# Designing a minibinder against ParE

The target is the plasmid stabilization system protein ParE from Bacteroidota.

Target sequence: MRKVNWTIEAEEQYLKTIAFWIENNKSTSYSEKIIEEVIYTESLLIENPLIGIIVENTNNEVRRVLVLKNYSLYYRLDSDVIEIISFWANKMNPKDLNI

Starting binder sequence: DEILEELLEKAREAEAFFEEGKDPSEIEDVAVELFEKIVELMEESDDPMVENILRHLFIFIIALLAEYAKDNPELAELWREIVRAYREEMRRRR

Co-folded model of the target and the binder:
């Protein structure tokens, strides 16, 4: 069975996002929804780690999968370990995407 | 999943305690009790799925305490201790 690990950087990004929405909304509701969706997404990756889109310029080693349309989990697959390396807001950097 | 629903219910209970404007020492007691219960559940389970869900609950509690710690130095010290204990526990389980 595959295992999911998070890098310290990814955990910090995730924690900051959860804490931000609690403070911003004065409510835990949206942060709870993010957590539920992340847990669900991890279960999908355990079943099929190839569902993420390959991220350009990562030597085909990094993939990403959407969470709630607004966030991406970036991960790599090392044997039976799925390593989450970043949790990042999709719409926070539209100019940096050079579309 | 029943385990996820149970954990979210406990997280909502923690939020209710924190939102009632309770005394910092009561918030500290609730946070320590929740942290100790999560560690206990992790020690009782060999299921990687349960361990992963409990890790997310740790993150949620740490994030929740961060909100209250901003204006309360005693809670800020507790917050730092819980974060350190969480990371030590996660390293032991790798």
């Amino acid at each position: 069975m595959r295992k999911v690990n998070w890098t310290i950087e990814a955990e910090e990004q995730y924690l900051k996002t959860i804490a931000f929405w609690i403070e911003n909304n004065k409510s835990t509701s949206y942060s709870e929804k993010i957590i539920e969706e992340v847990i669900y997404t991890e279960s999908l990756l355990i079943e099929n780690p190839l569902i993420g889109i390959i991220v350009e310029n990562t030597n085909n080693e990094v993939r990403r999968v959407l969470v709630l349309k607004n966030y991406s989990l970036y991960y790599r697959l090392d044997s039976d370990v799925i390593e989450i390396i970043s949790f990042w807001a999709n719409k926070m950097n539209p100019k940096d995407l050079n579309i | 999943d029943e385990i996820l629903e149970e954990l979210l219910e406990k997280a909502r209970e923690a939020e209710a305690f924190f939102e009632e404007g309770k005394d910092p020492s009561e918030i500290e007691d609730v946070a320590v009790e929740l942290f100790e219960k999560i560690v206990e559940l992790m020690e009782e389970s060999d299921d990687p799925m349960v361990e992963n869900i409990l890790r997310h609950l740790f993150i949620f509690i740490i994030a929740l305490l961060a909100e209250y710690a901003k204006d309360n130095p005693e809670l800020a010290e507790l917050w730092r201790e819980i974060v350190r204990a969480y990371r030590e526990e996660m390293r032991r389980r790798r």

All structures and binding outcomes described here come from computation, and none has been measured.

## E15S/I53V/A63F

In the starting binder, our first reference, E15 rests against target T28, I53 against target I39, and A63 against target I18 and A19. The mutant is predicted to bind far more weakly, and the model cannot place it reliably. Phenylalanine may be too bulky for the alanine's site, though any of the edits could be responsible.

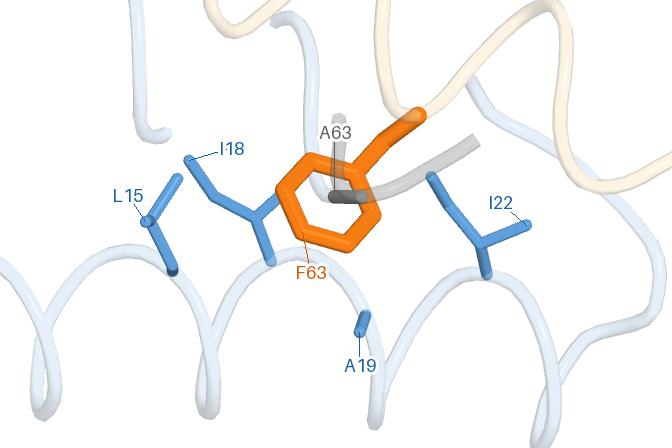
A63F beside target L15, I18, A19 and I22, with the old side chain gray, the new one orange and target residues blue. Here and below, any dashes link polar atoms that lie close in one sampled model; only those that persist from model to model count as bonds in the text.

## I53A/R55K

Binder I53 contacts target I39, while R55 lies against target W6 and forms a salt bridge with E42. Shortening both is predicted to be neutral, so the reference stays. A53 and K55 only graze the target, suggesting that the original contacts contribute little here.

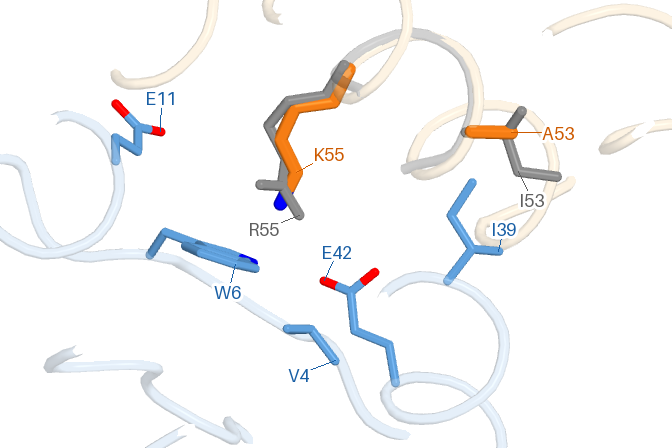
R55K and I53A with target V4, W6, E11, I39 and E42.

## M49Y/I59L/F60L

On binder helix 3, M49 brushes target S43, I59 contacts target Y14 and L15, and F60 spans target I22, T28, E32 and I35. The modelled interface improves, making this mutant the reference. Y49 skims target I39, L59 keeps Y14 and L60 keeps I35. Binder R55 gains a salt bridge to target E11, and H56 reaches target I35. Smaller L60 may let the helix settle better.

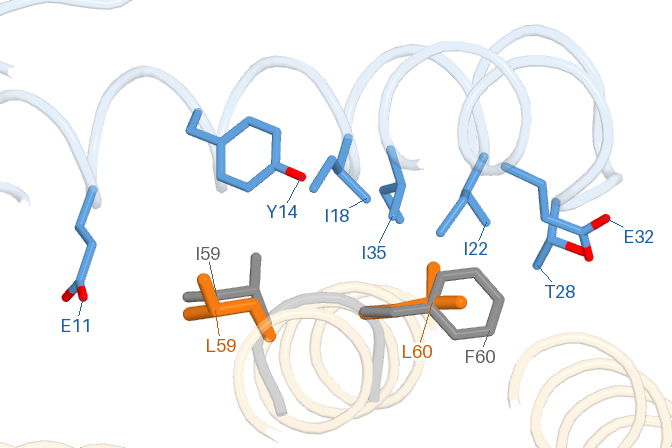
F60L and I59L among target E11, Y14, I18, I22, T28, E32 and I35.

## E15F

Binder E15, on helix 1, hydrogen-bonds to target T28 and its backbone. Phenylalanine is expected to enhance affinity and is carried forward. Its ring covers target I22 and the K26–T28 stretch, probably burying enough surface to offset the lost hydrogen bonds and the salt bridges that disappear elsewhere.

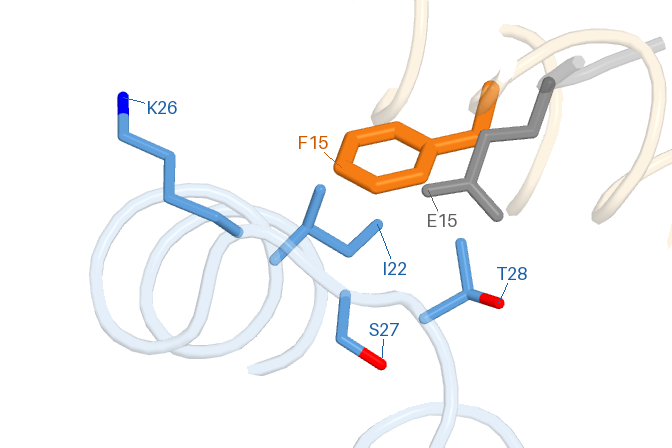
E15F against target I22, K26, S27 and T28.

## R12H

Binder R12 lies along target E32 and forms a salt bridge with it. Histidine is predicted to be deleterious and is dropped. It hydrogen-bonds to target T28 and E32, but this shorter, mostly uncharged side chain seems a poor substitute for the ion pair.

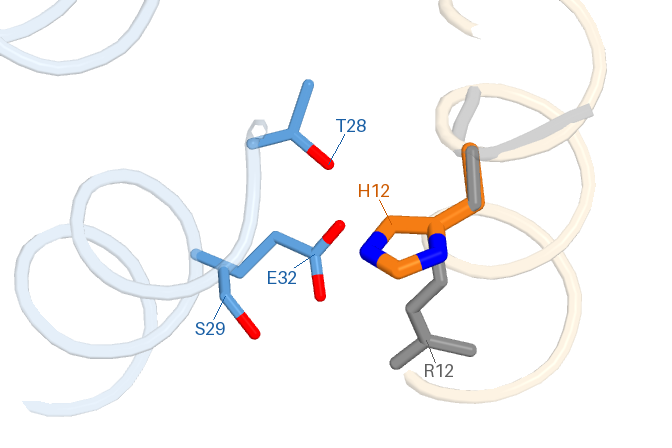
R12H near target T28, S29 and E32.

## A11I/V50T/V83K

None of the binder's A11, V50 and V83 touches the target consistently. The mutant is predicted to bind more tightly and becomes the reference. I11 and T50 still make no lasting contact, whereas K83, on helix 4, pairs with target E12. That salt bridge is the likeliest explanation, although the edits are not tested separately.

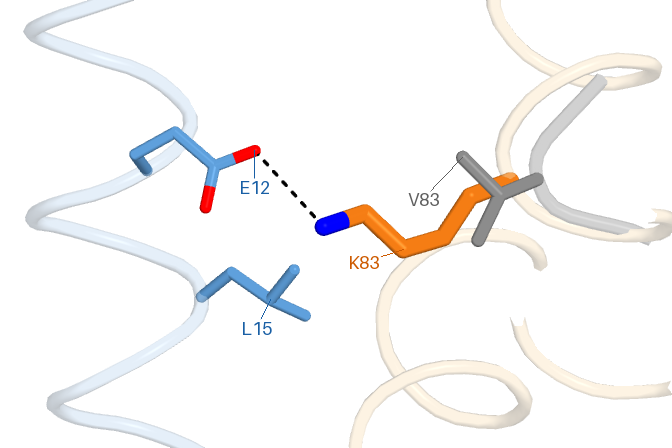
V83K with target E12 and L15.

## F15W/L60I/R94M

Binder F15 covers target I22 and K26–T28, L60 meets target I35, and R94, at the tail, brushes target K3. These edits are expected to reduce affinity and are not kept. W15 retains the same partners, M94 remains peripheral, and I60 adds target Y14 and I18 while binder H56 loses target I35. Isoleucine's branching near the backbone may disturb the fit.

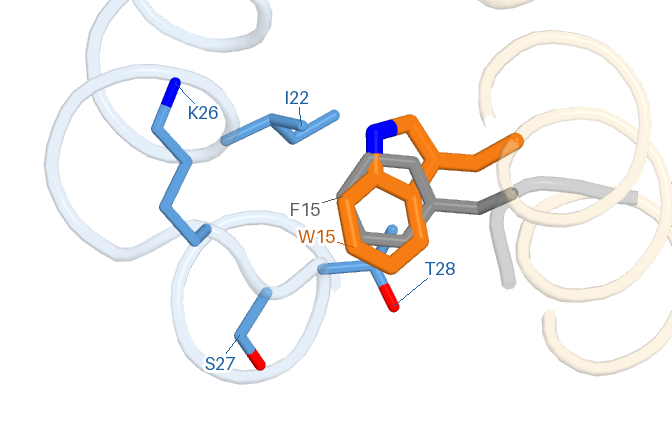
F15W against target I22, K26, S27 and T28.

## R12Q/L60V/E67S

Binder R12 pairs with target E32, L60 touches target I35, and E67 sits against the like-charged target E23. The modelled interface deteriorates sharply, leaving the reference unchanged. V60 keeps I35, and S67 hardly reaches E23. Like histidine, Q12 trades the salt bridge for hydrogen bonds to target T28 and E32, which plausibly explains part of the loss.

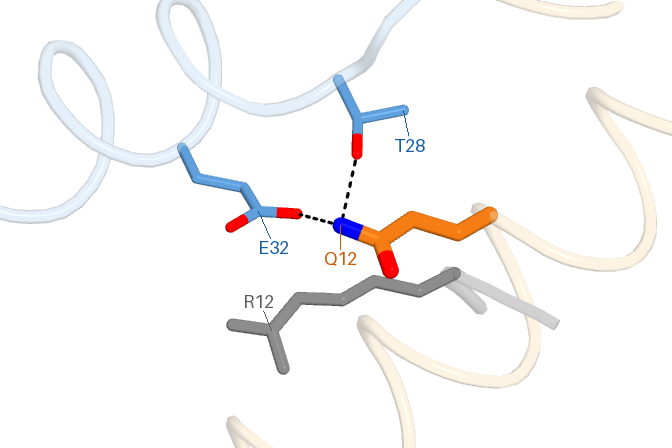
R12Q with target T28 and E32.

## I62Y/A66S/E67Q

Along binder helix 3, I62 contacts target L15, A66 grazes target A19, and E67 abuts target E23. The combination is predicted to be tolerated, without displacing the reference. Y62 and S66 keep the same partners, and Q67 adds target I22. Removing the like-charge pairing brings no net gain, so it may cost little.

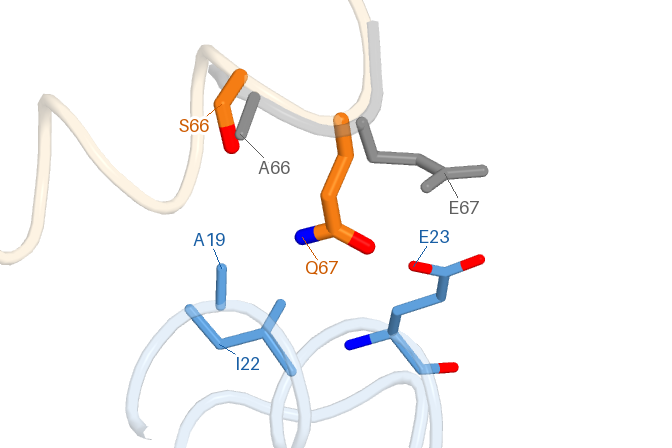
E67Q and A66S beside target A19, I22 and E23.

## F15E/A63G

Binder F15 lies over target I22 and K26–T28, and A63 faces target I18 and A19. The pair is predicted to be advantageous and gives us a new reference. Restored E15 hydrogen-bonds to the backbone of target S27, while G63 touches the target only lightly. Binder E19, L60 and L64 gain contacts with target K26, T28 and I22, respectively. Since phenylalanine earlier outperformed glutamate, glycine may be helping by letting the helix reseat, but it is never tested alone.

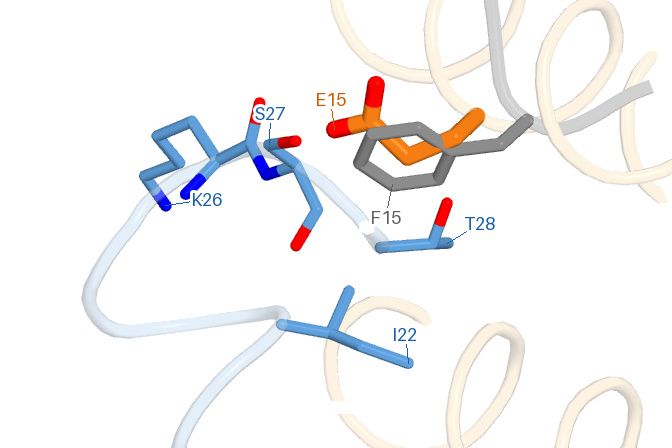
F15E with target I22, K26, S27 and T28.

## L8A/E19M/Y86F

Binder L8 leans on target E32, E19 on target K26, and Y86 hydrogen-bonds to target E11. This mutant is predicted to be very damaging and is set aside. M19 and F86 stay against their partners, but F86 lacks the hydrogen-bonding hydroxyl. A8 scarcely reaches E32, and binder R12 loses its packing there. Either site could account for the decline.

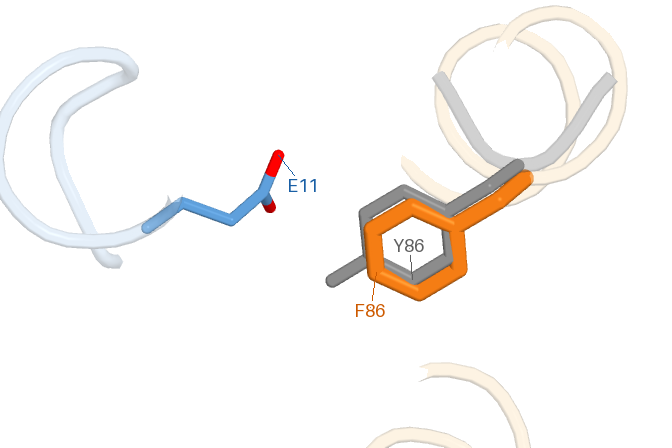
Y86F beside target E11.

## L60F

Binder L60 now sits against target T28 and I35. Restoring phenylalanine is expected to reduce affinity greatly, so leucine stays. The ring adds target I18, I22 and E32, yet binder R12 loses its packing on E32 and E15 loses target S27. The extra bulk probably pushes helix 1 off its contacts, so touching more residues need not help.

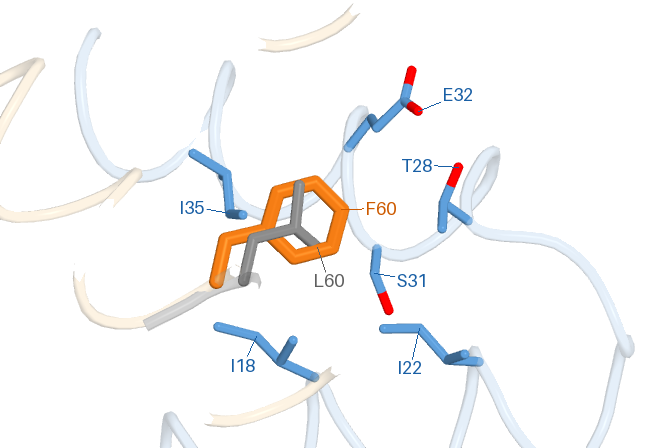
L60F among target I18, I22, T28, S31, E32 and I35.

## E15D/L59V/L60T

Binder E15 holds the backbone of target S27, L59 contacts target Y14, and L60 contacts target T28 and I35. Shortening them all is predicted to be severely deleterious, and the reference stands. No reliable bound arrangement emerges. Aspartate may fall short of the loop, while valine and polar threonine are less suited to helices and may underfill the hydrophobic patch.

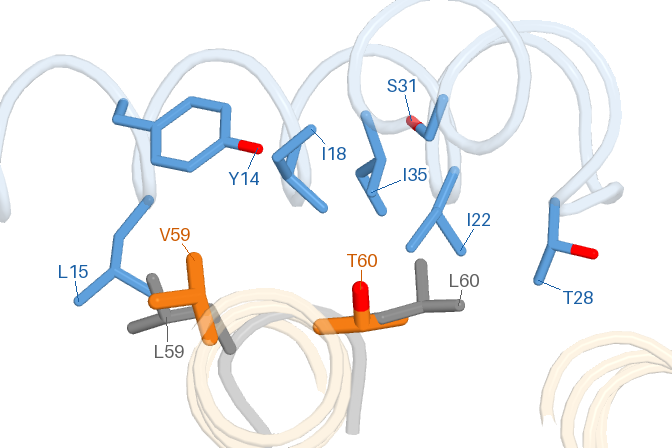
L60T and L59V with target Y14, L15, I18, I22, T28, S31 and I35.

## N52I/I62Y/K70N

Binder N52 hydrogen-bonds to target E42, I62 touches target L15, and K70 forms a salt bridge with target E23. Much weaker binding is predicted, and the edits are discarded. I52 lies against target I39 and E42 without the hydrogen bond, Y62 keeps L15, and N70 loses contact. As I62Y appeared in an earlier neutral mutant, the lost polar interactions are the likelier cause.

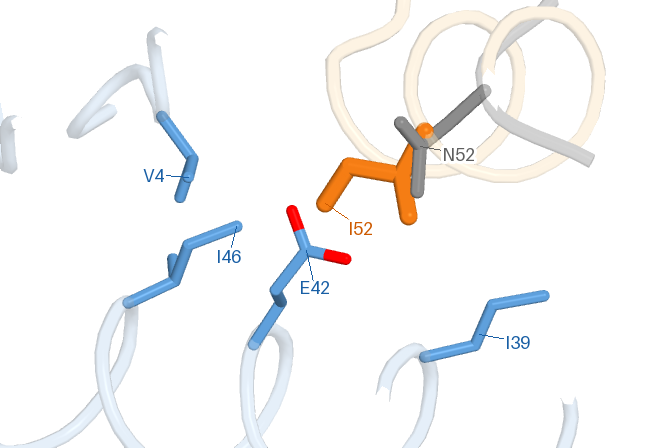
N52I near target V4, I39, E42 and I46.

## E15Y/L64W/E67G

Binder E15 grips target S27, L64 touches target I22, and E67 lies against target E23 while pairing with K26. The modelled interface deteriorates, so the reference holds. Y15 covers the loop and hydrogen-bonds to the backbone of target I22 and S27, but W64 and G67 make only glancing contacts. Weaker packing from helix 3 may outweigh whatever tyrosine offers.

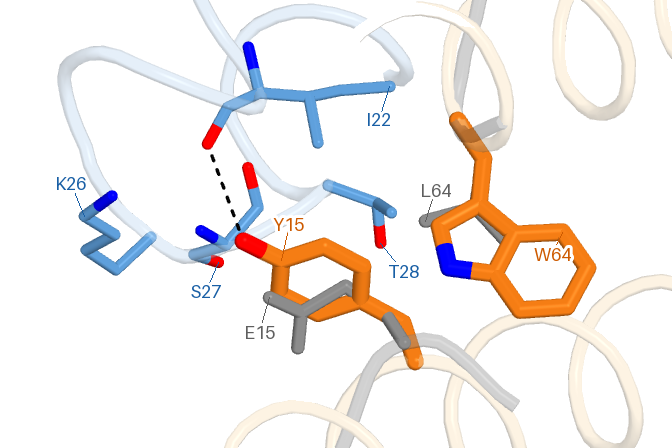
E15Y and L64W with target I22, K26, S27 and T28.

## L60M/E67R

Binder L60 contacts target T28 and I35, and E67 lies by target E23 and K26. The outcome is predicted to be neutral, and the reference is retained. M60 extends to target I22, S31 and E32, its flexibility perhaps avoiding the crowding inferred for phenylalanine. R67 removes the like-charge pairing with E23 but creates another with K26.

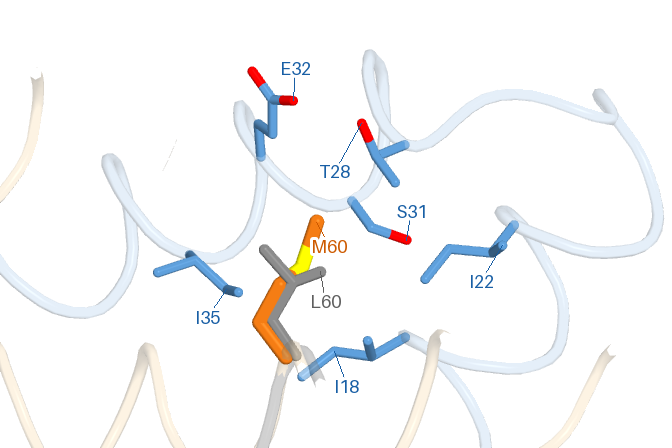
L60M among target I18, I22, T28, S31, E32 and I35.

## L8A/E67Y

Binder L8 rests on target E32, and E67 forms its salt bridge with target K26. These edits are expected to reduce affinity substantially and are not adopted. Y67 lies against target I22 and E23 without that bridge, and A8 loses contact. Binder R12 again loses its packing on E32, and E15 leaves target S27. Both L8A mutants fare badly, suggesting that leucine steadies helix 1.

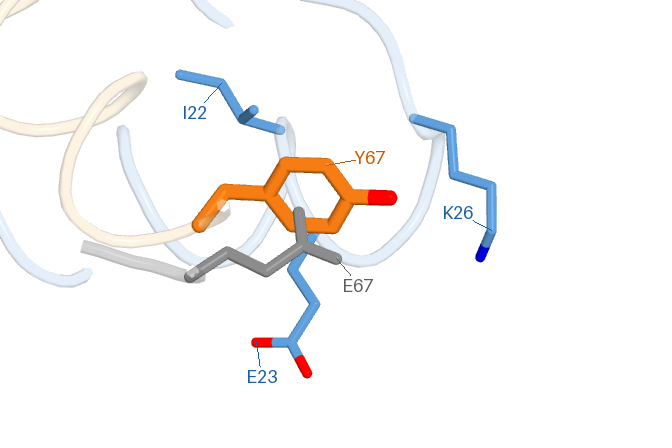
E67Y beside target I22, E23 and K26.

## L8M/I11V

Binder L8 contacts target E32, while I11 just brushes target T28. The mutant is predicted to bind more weakly and is not kept. M8 adds target I35 and V11 still grazes T28, but binder E15 and E19 lose target S27 and K26. Helix 1 may again be shifting.

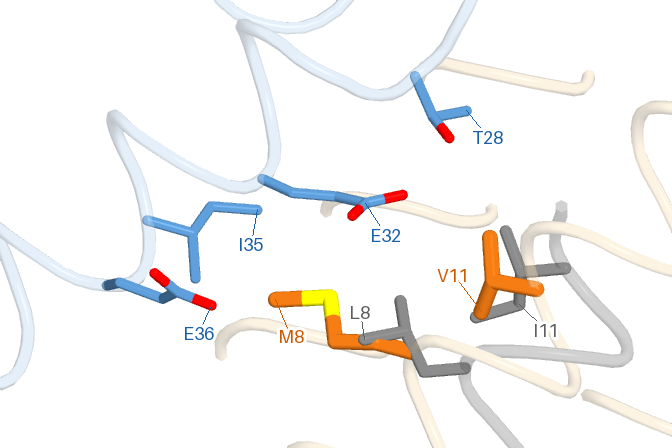
L8M and I11V with target T28, E32, I35 and E36.

## What the predictions favor against ParE

The best design is the reference established by F15E/A63G. It carries A11I/M49Y/V50T/I59L/F60L/A63G/V83K, has a confidently modelled interface, and is predicted to bind far more tightly than the starting binder.

Final sequence: DEILEELLEKIREAEAFFEEGKDPSEIEDVAVELFEKIVELMEESDDPYTENILRHLFLLIIGLLAEYAKDNPELAELWREIKRAYREEMRRRR

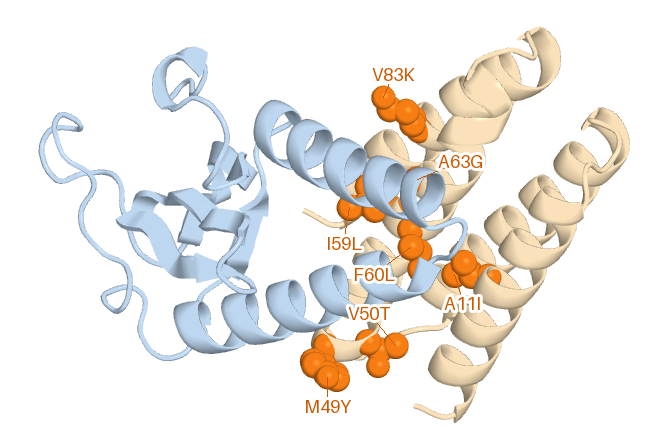
The final complex, with the target pale blue, the binder pale orange and side chains that differ from the start as orange spheres.

The predictions favor moderately sized aliphatic side chains on helix 3, with binder L59, L60, I62 and L64 meeting target Y14, I35, L15 and I22, respectively. Position 60 suits leucine and appears to accept methionine. Phenylalanine is disfavored there, as are the mutants carrying isoleucine, valine or threonine. Position 63 seems best kept small.

On helix 1, the predictions favor L8 and positively charged R12 against target E32. Position 15 can engage the target's K26–T28 stretch with glutamate or phenylalanine, depending on its neighbors.

The target's glutamates call for polar partners: binder N52 and H56 for E42, Y86 for E11, K83 for E12 and K70 for E23. Most of this evidence comes from combined edits, and H56 is never varied. Binder positions 53, 55, 62, 66 and 67 accept some changes. The models argue against removing R12's charge, trimming L8, or adding bulk that gains contacts at the expense of helix 1.